The target is a TolC family protein from Rhodocytophaga.

Target sequence: MPPSLKSFINSCLFLCLFIVQACTSDVEETQVLEAAQAYARQNSDIAVNIQAESILEDYARVKVTPKNPGEADEALMYLKKVKGRWEGISLGTGFSPEDYEKLGIPEKIR

Starting nanobody, numbered sequentially along the chain: QVQLQESGGGLVQAGGSLRLSCAASGSISSNNSMGWYRQAPGKQREFVAISLQVGKYYAGSVKGRFTISRDNAKNTVYLQMNSLEPEDTAVYYCNVFIQGERYWGQGTQVTVSA

The two are predicted to dock like this:
């Protein structure tokens, strides 16, 4: 294999990894937001806006804001990736340290 | 496969308190969320409160006055209603979410008189 072809192949593999990594990040946030909308609708029927705040390993935190102010408070939702799918695991306000431990929430996203 | 039985409704004067209970039987676990909705005459059913495995969430109209709690050993959810107002008058429905479906009780009437 000529050195110039070997160098070109290595550069293409490197670029493909960056492109895949960027697409994976966009896809993962979209999956988190879709799971979060389903979980919010499942538990309250309140129309909400959802903003991703943090995704760390297999956990995510999102902020849930009612579209109609006064229907409820802003809340936090935590999600976990289980067998490749994002699922909501908790929704509410005022989580205690004990709640975080029960849910296994990493300290960085508490 | 799940049966829900509400109790604790009744007539109370404004400013009073009531405690609703909802016992679930059948195929249910502590991982299933349980909650309360209500329907006033001529209105659509509306969310009141939900108790998840961990976490609680309240409608704005009841925050600070209502408290949801759960006894997992009895598969029972409670709604403590304080500082009741005439606008709280409704049929209150218990619910549980199991495997993608939400199951409802028959409801209990709460009437708050001025």
């Amino acid at each position: 294999m000529p050195p110039s072809l070997k160098s070109f192949i290595n550069s293409c593999l490197f670029l493909c990894l960056f492109i895949v990594q960027a697409c994976t990040s966009d896809v993962e946030e979209t999956q988190v937001l879709e799971a979060a909308q389903a979980y919010a609708r499942q538990n309250s029927d309140i129309a909400v806006n959802i903003q991703a705040e943090s995704i760390l390993e297999d956990y995510a935190r999102v902020k849930v804001t009612p579209k109609n102010p006064g229907e409820a408070d802003e809340a936090l939702m935590y999600l976990k990736k289980v067998k490749g799918r994002w699922e909501g695991i908790s929704l509410g306000t005022g989580f205690s340290p004990e709640d975080y431990e029960k849910l296994g929430i990493p300290e960085k996203i508490r | 496969q799940v049966q829900l039985q509400e109790s604790g409704g009744g007539l109370v004067q404004a400013g009073g308190s009531l405690r609703l209970s909802c016992a679930a039987s059948g195929s249910i676990s502590s991982n299933n969320s349980m909650g309360w909705y209500r329907q006033a005459p001529g209105k659509q059913r509306e969310f009141v409160a939900i108790s998840l495995q961990v976490g609680k969430y309240y409608a704005g109209s009841v925050k600070g006055r209502f408290t949801i709690s759960r006894d997992n050993a009895k598969n029972t959810v409670y709604l403590q209603m304080n500082s009741l107002e005439p606008e709280d008058t409704a049929v209150y429905y218990c619910n549980v979410f199991i495997q993608g479906e939400r199951y409802w009780g028959q409801g209990t009437q709460v009437t708050v008189s001025a």

All structures and binding effects described here are computed estimates, and none has been tested by experiment.

The first trial is L52K, in the binder's CDR2. Carrying it, the binder is predicted to bind far less well than the parent sequence, meaning the best design so far. Leu52 rests against the target's Tyr39, on a helix, and Leu91, on a strand. With lysine in its place, the model finds no reliable way to seat the binder. The likely reason is that a charged amine is costly to bury between an aromatic ring and a hydrocarbon side chain.

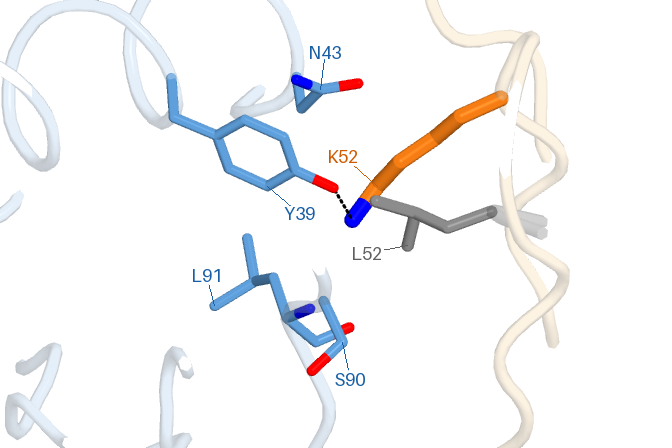
L52K beside the target's Tyr39, Asn43, Ser90 and Leu91, with the old side chain in gray, the new one in orange and target residues in blue. In every panel, a dashed line is a polar contact in that particular model; the text counts only contacts that most of the models share.

Next is I50T, also in CDR2. Versus the parent sequence, it is predicted to bind better. Both isoleucine and threonine touch the target's Asn43, but the surrounding contacts shift. The binder's Phe47 gains a backbone hydrogen bond to the target's Asp45, and its Leu52 now reaches Asn43 and Ser90. Meanwhile, the binder's Tyr37 and Tyr57 lose hydrogen bonds to the target backbone at Ser44 and Asp73, respectively. A smaller, more polar side chain may be a better neighbor for the asparagine and let the surfaces settle together. I50T joins the parent sequence.

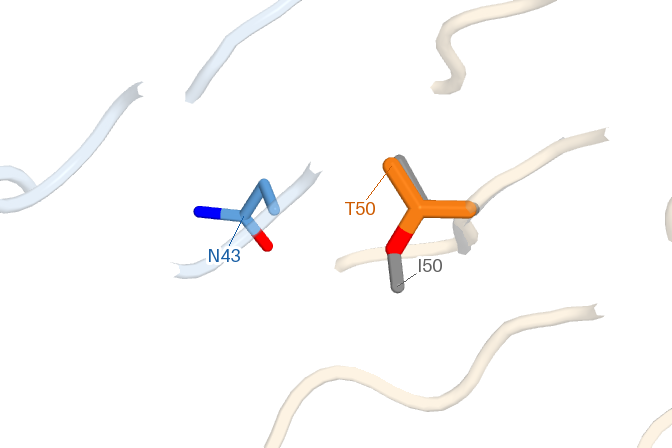
I50T and the target's Asn43.

Relative to this new parent sequence, G55S makes the nanobody a much poorer binder in the prediction. Gly55, in CDR2, only grazes the target's Ser90, Leu91 and Phe95, and the serine variant has no dependable bound structure. Glycine fits tight spaces and adopts backbone angles that other residues resist, and either property could matter here.

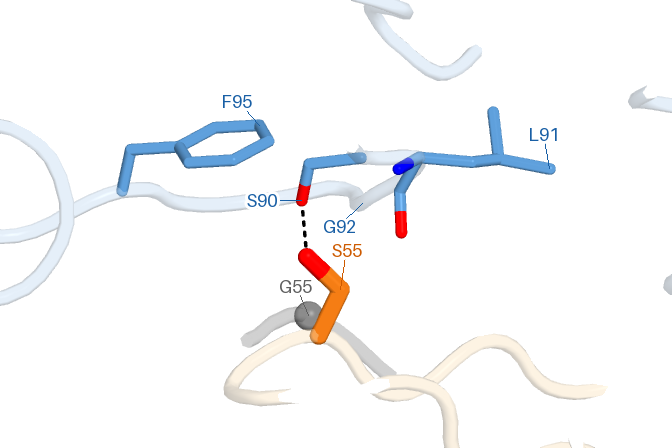
G55S among the target's Ser90, Leu91, Gly92 and Phe95.

In the next trial the binder carries S33G, in CDR1, and is predicted to outperform the parent sequence. Ser33 forms a hydrogen bond with the target's Asn43, and Gly33 bonds to the same residue through its backbone. The binder's Leu52 loses its contact with Asn43. Removing the side chain may give the asparagine more room to approach the binder's main chain. S33G is carried forward alongside I50T.

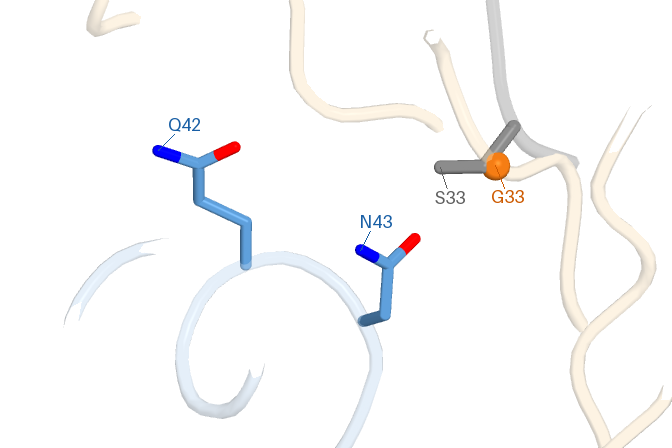
S33G with the target's Gln42 and Asn43.

K56I leaves the binder much weaker than the parent sequence, by the model's estimate. Lys56, in CDR2, forms backbone-to-backbone hydrogen bonds with the target's Leu91 and Thr93, and isoleucine keeps only the link to Leu91. The binder's Tyr57 gains contact with Thr93 and a hydrogen bond to the Asp73 backbone, but its Phe47 loses the bond to Asp45. Isoleucine branches right next to the main chain, which may disturb the way the two backbones line up.

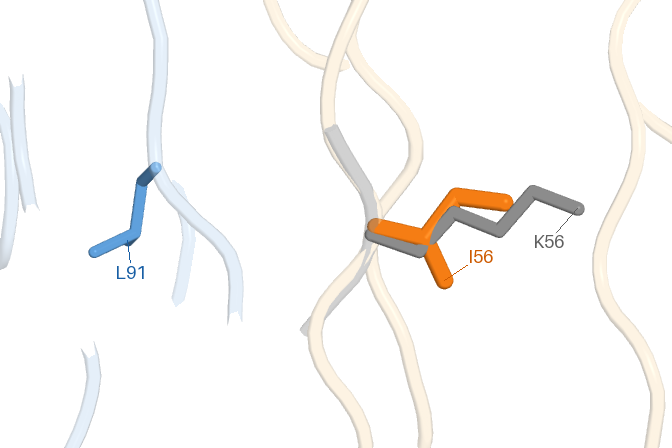
K56I next to the target's Leu91.

The G33L variant's affinity is estimated to be far lower than that of the parent sequence. Leucine presses against the target's Gln42 and Asn43, replacing glycine's backbone hydrogen bond. The losses spread across the binder: Tyr37 no longer rests on the target's Asp45, Phe47 loses its hydrogen bond to that residue, and Arg102 in CDR3 loses its bond to the backbone of the target's Arg41. A bulky side chain here probably props the two proteins apart.

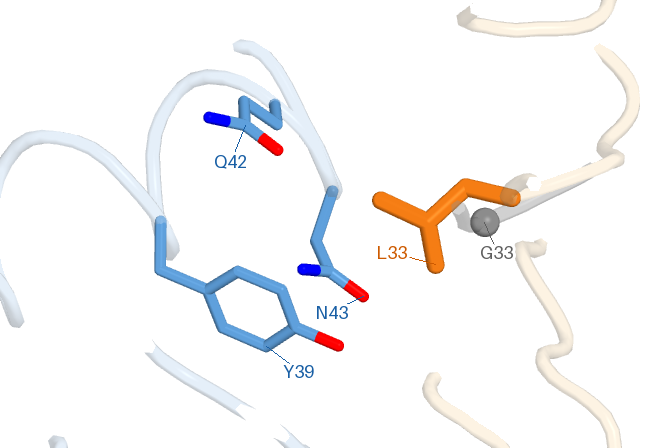
G33L beside the target's Tyr39, Gln42 and Asn43.

With Y57V, in CDR2, the binder's predicted binding is severely impaired relative to the parent sequence. Tyr57 spans the target's Ser44, Ala72, Ala75 and Leu91, whereas valine reaches only Leu91. The binder's Tyr37 and Thr50 gain hydrogen bonds to the target backbone at Asp45 and Asn43, while Phe47 loses its bond to Asp45. Valine appears too short to fill the largely nonpolar space that the ring occupies.

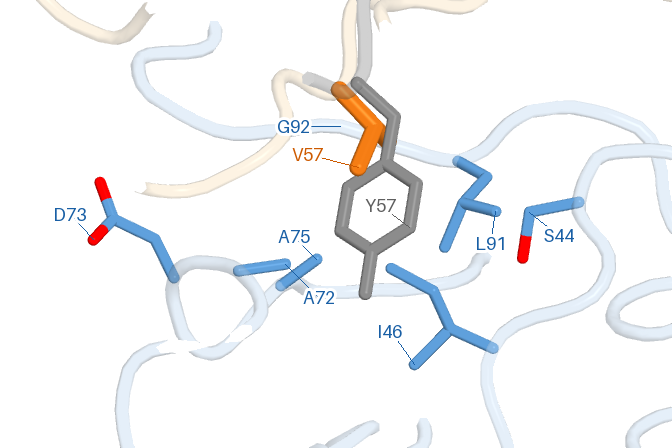
Y57V among the target's Ser44, Ile46, Ala72, Asp73, Ala75, Leu91 and Gly92.

Versus the parent sequence, T50R is predicted to bind far worse. Thr50 sits against the target's Asn43, and with arginine there the model cannot settle on a complex. Arginine is polar too, but it is long and charged, and there is probably no room for it so close to the target's helix.

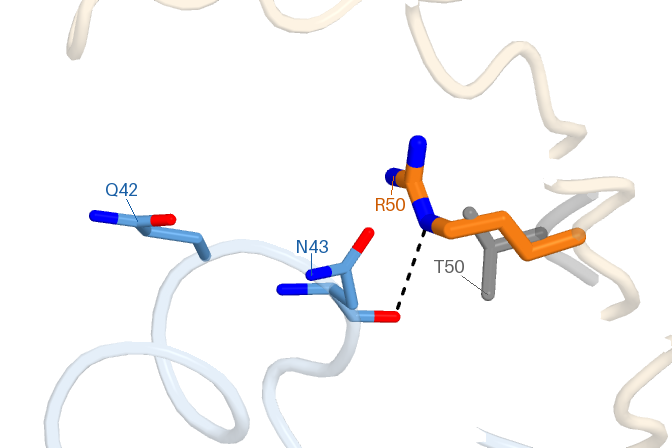
T50R with the target's Gln42 and Asn43.

K56V is expected to make the nanobody a poorer binder than the parent sequence. Valine only skims the target's Leu91, Gly92 and Thr93, without the backbone hydrogen bonds that lysine makes. The binder's Gly33 also loses its bond to Asn43, while Tyr57 gains one to the Asp73 backbone. Like isoleucine, valine seems to upset the backbone pairing, although the contacts do not explain why its penalty is the smaller one.

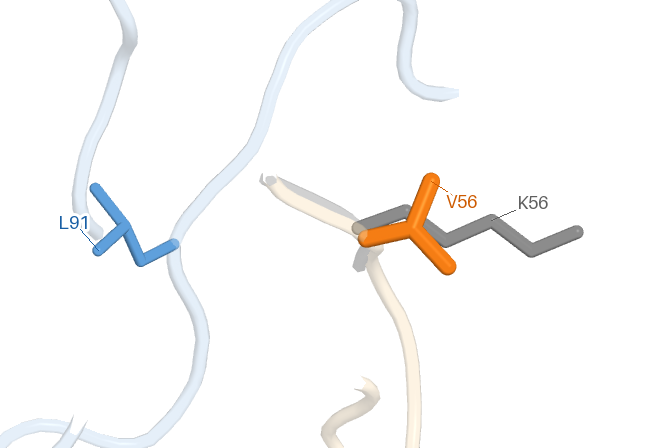
K56V next to the target's Leu91.

Now the binder carries Y57L, which underperforms the parent sequence in predicted binding. Leucine retains tyrosine's contact with the target's Leu91 but misses Ser44, Ala72 and Ala75. The binder's Lys56 loses its backbone bond to Leu91 and Phe47 its bond to Asp45, though Tyr37 gains one to the Asp45 backbone. The decline is milder than with valine, perhaps because leucine fills more of the space, but being hydrophobic does not seem to be enough.

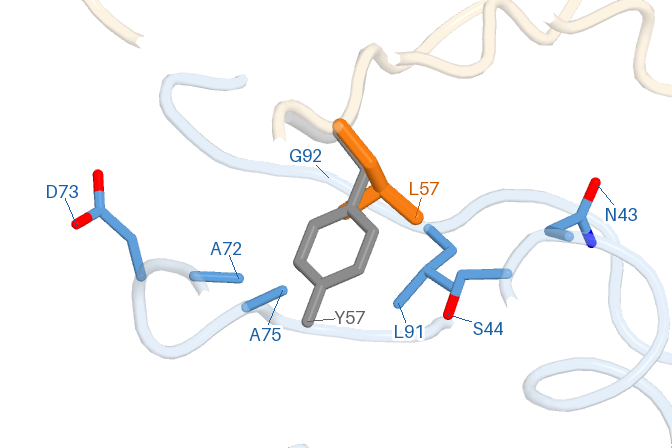
Y57L among the target's Asn43, Ser44, Ala72, Asp73, Ala75, Leu91 and Gly92.

N31H, in CDR1, leaves the binder about as good as the parent sequence in the prediction. Both asparagine and histidine make a backbone hydrogen bond to the target's Tyr39 and lie against its Ile89. The ring adds no new interaction, and the parent sequence keeps Asn31.

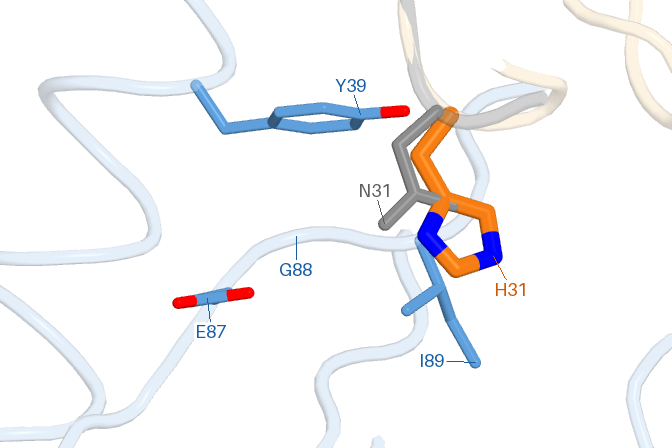
N31H near the target's Tyr39, Glu87, Gly88 and Ile89.

The K56R variant's affinity is estimated to be close to that of the parent sequence. Arginine preserves lysine's backbone hydrogen bonds with the target's Leu91 and Thr93. Both side chains are long, flexible and positively charged, and something in that shared character seems to support the pairing. With no gain, the substitution is not kept.

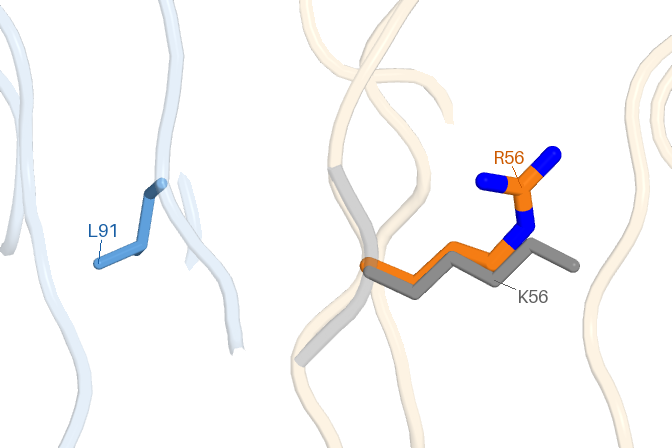
K56R next to the target's Leu91.

Carrying Y57F, the binder is essentially unchanged from the parent sequence in predicted binding. Phenylalanine covers the same target residues as tyrosine: Ser44, Ala72, Ala75 and Leu91. Set beside the valine and leucine results, this suggests that the broad aromatic ring does the work and the hydroxyl is dispensable. Tyr57 stays.

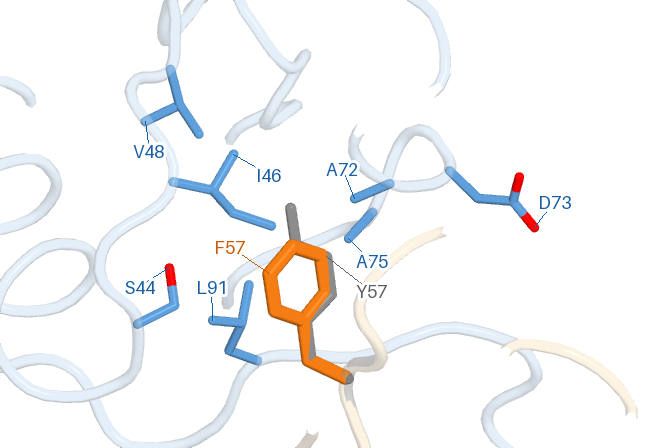
Y57F among the target's Ser44, Ile46, Val48, Ala72, Asp73, Ala75 and Leu91.

Versus the parent sequence, G55M is computed to bind far worse. Glycine's light contact with the target's Ser90, Leu91 and Phe95 gives way to a complex that the model cannot place with any certainty. Small, polar serine and long, nonpolar methionine have the same effect, so the difficulty probably lies in having a side chain here at all.

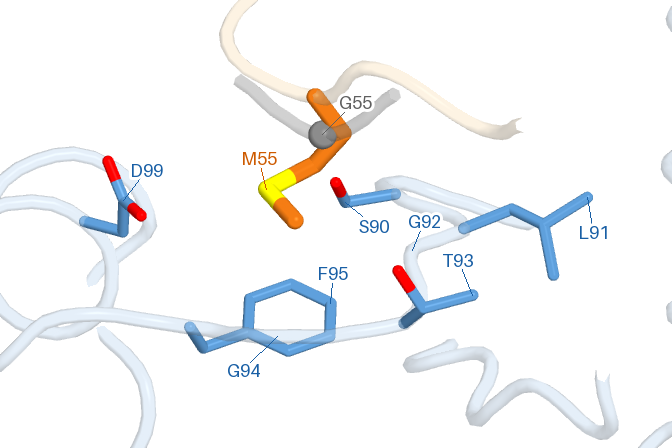
G55M beside the target's stretch from Ser90 to Phe95, along with Asp99.

T50I, which restores the starting residue while keeping Gly33, is predicted to make a poorer binder than the parent sequence. Isoleucine still touches the target's Asn43, and older contacts return: the binder's Tyr37 and Tyr57 bond to the backbone of Ser44 and Asp73, and Leu52 meets Asn43. However, the binder's Gly33 and Phe47 lose their backbone hydrogen bonds to Asn43 and Asp45. Threonine is thus favored with either serine or glycine at position 33.

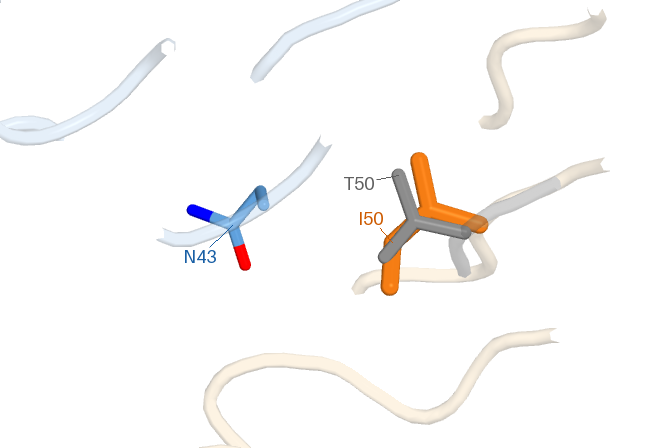
T50I and the target's Asn43.

Here the binder carries Y57K, which falls far short of the parent sequence in predicted binding. Tyrosine's contacts with the target's Ser44, Ala72, Ala75 and Leu91 are gone, and no trustworthy bound arrangement emerges. The target's Asp73 is nearby, but any attraction to it is apparently outweighed by losing the ring and placing a charge in mostly nonpolar surroundings.

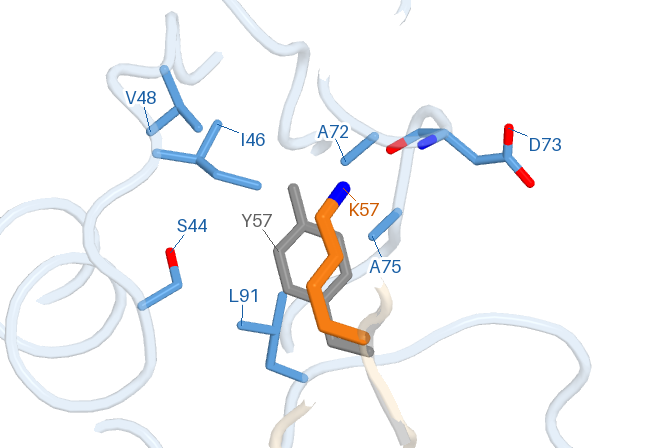
Y57K, with the variant laid onto the earlier design's pose, among the target's Ser44, Ile46, Val48, Ala72, Asp73, Ala75 and Leu91.

N31L leaves the binder roughly as good as the parent sequence, according to the model. Asn31's contacts with the target's Tyr39 and Ile89 disappear, and leucine makes no lasting contact of its own. The binder's Gly33 loses its bond to Asn43 and Val54 its contact with Phe95, while Asn32 gains a hydrogen bond to Tyr39. That new bond may compensate, and it seems the Gly33 bond is not essential in itself. The substitution is not kept.

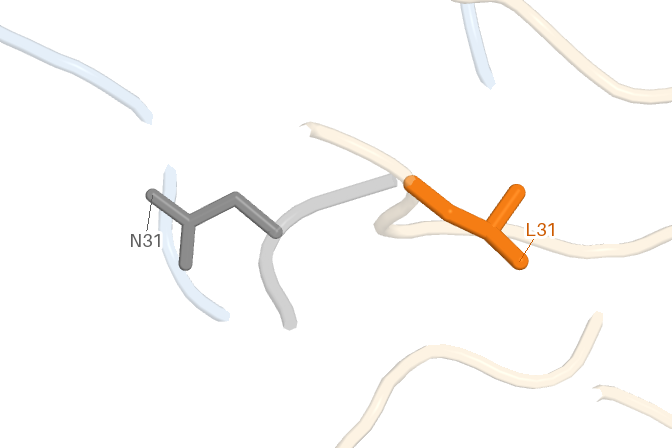
N31L, with the old binder laid onto the new pose and no target residue close enough to draw.

The Y58F variant's affinity is estimated to be about the same as that of the parent sequence. Tyr58, in CDR2, only brushes the target's Glu71 and Ala72, and phenylalanine is similarly peripheral, with a faint additional contact to Asp73. The hydroxyl appears to contribute little, and the parent sequence stays as it is.

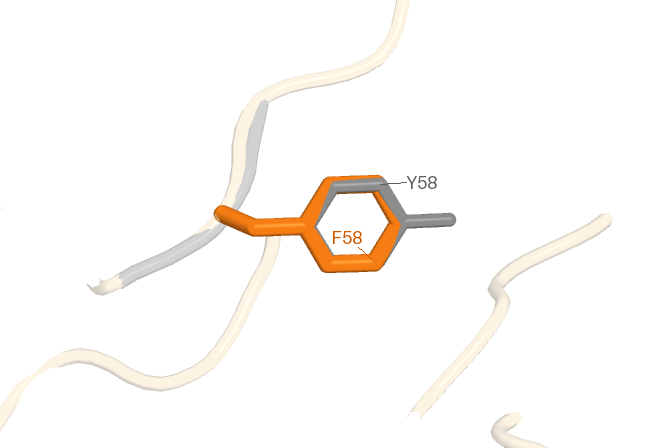
Y58F, with no target residue close enough to draw.

With K56G, the binder's predicted binding is impaired relative to the parent sequence. Glycine loses lysine's backbone hydrogen bonds and makes only slight contact with the target's Leu91, Gly92 and Thr93, although the binder's Gln53 picks up contact with Leu103. Branching therefore cannot be the whole story at position 56. A long side chain may help hold the backbone in register, while glycine leaves it too flexible.

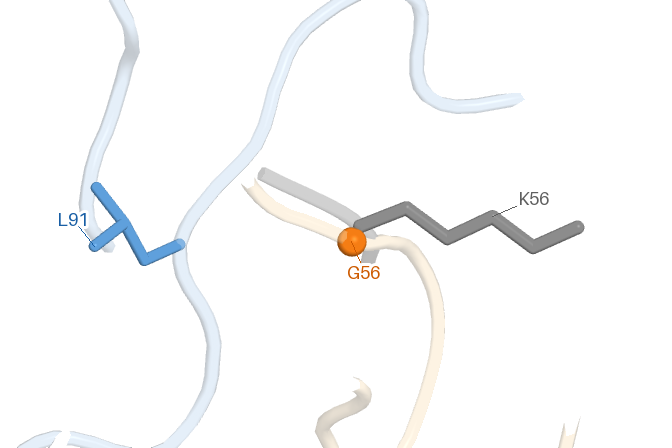
K56G next to the target's Leu91.

The best design overall is S33G/I50T, which is predicted to bind far better than the starting nanobody and has a confidently modeled interface.

Final sequence: QVQLQESGGGLVQAGGSLRLSCAASGSISSNNGMGWYRQAPGKQREFVATSLQVGKYYAGSVKGRFTISRDNAKNTVYLQMNSLEPEDTAVYYCNVFIQGERYWGQGTQVTVSA

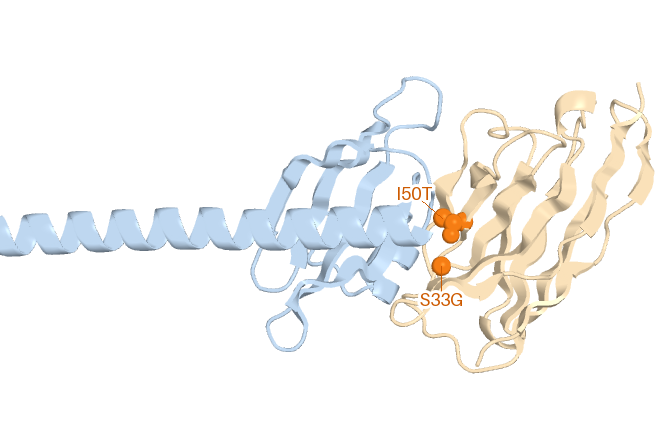
The whole final complex, with the target in pale blue, the binder in pale orange and the positions changed by S33G/I50T as orange spheres.

For this target, the predictions favor small binder residues around the target's Asn43: glycine at position 33 and threonine at 50. Along the target's strand at Leu91, they favor leucine over lysine at binder position 52, glycine at 55, and lysine or arginine at 56, where the backbone pairs with the target's Leu91 and Thr93. Position 57 calls for an aromatic ring, either tyrosine or phenylalanine, to span the target's Ser44, Ala72, Ala75 and Leu91. Binder positions 31 and 58 tolerate the substitutions tried.

Other contacts support the modeled interface, though the residues making them were never varied. The binder's framework residues Tyr37 and Phe47 meet the target's loop from Ser44 to Ile46, Gly60 bonds to Glu71, and Lys63 forms a salt bridge with Asp73. The binder's Val54 nestles against the target's Phe95, Asp99, Lys102 and Leu103, while Phe97 and Arg102 in CDR3 engage Gln42.

The predictions disfavor bulk at binder positions 33 and 50, added side chains at 55, isoleucine, valine or glycine at 56, aliphatic replacements for the ring at 57, and long, positively charged side chains at 50, 52 or 57.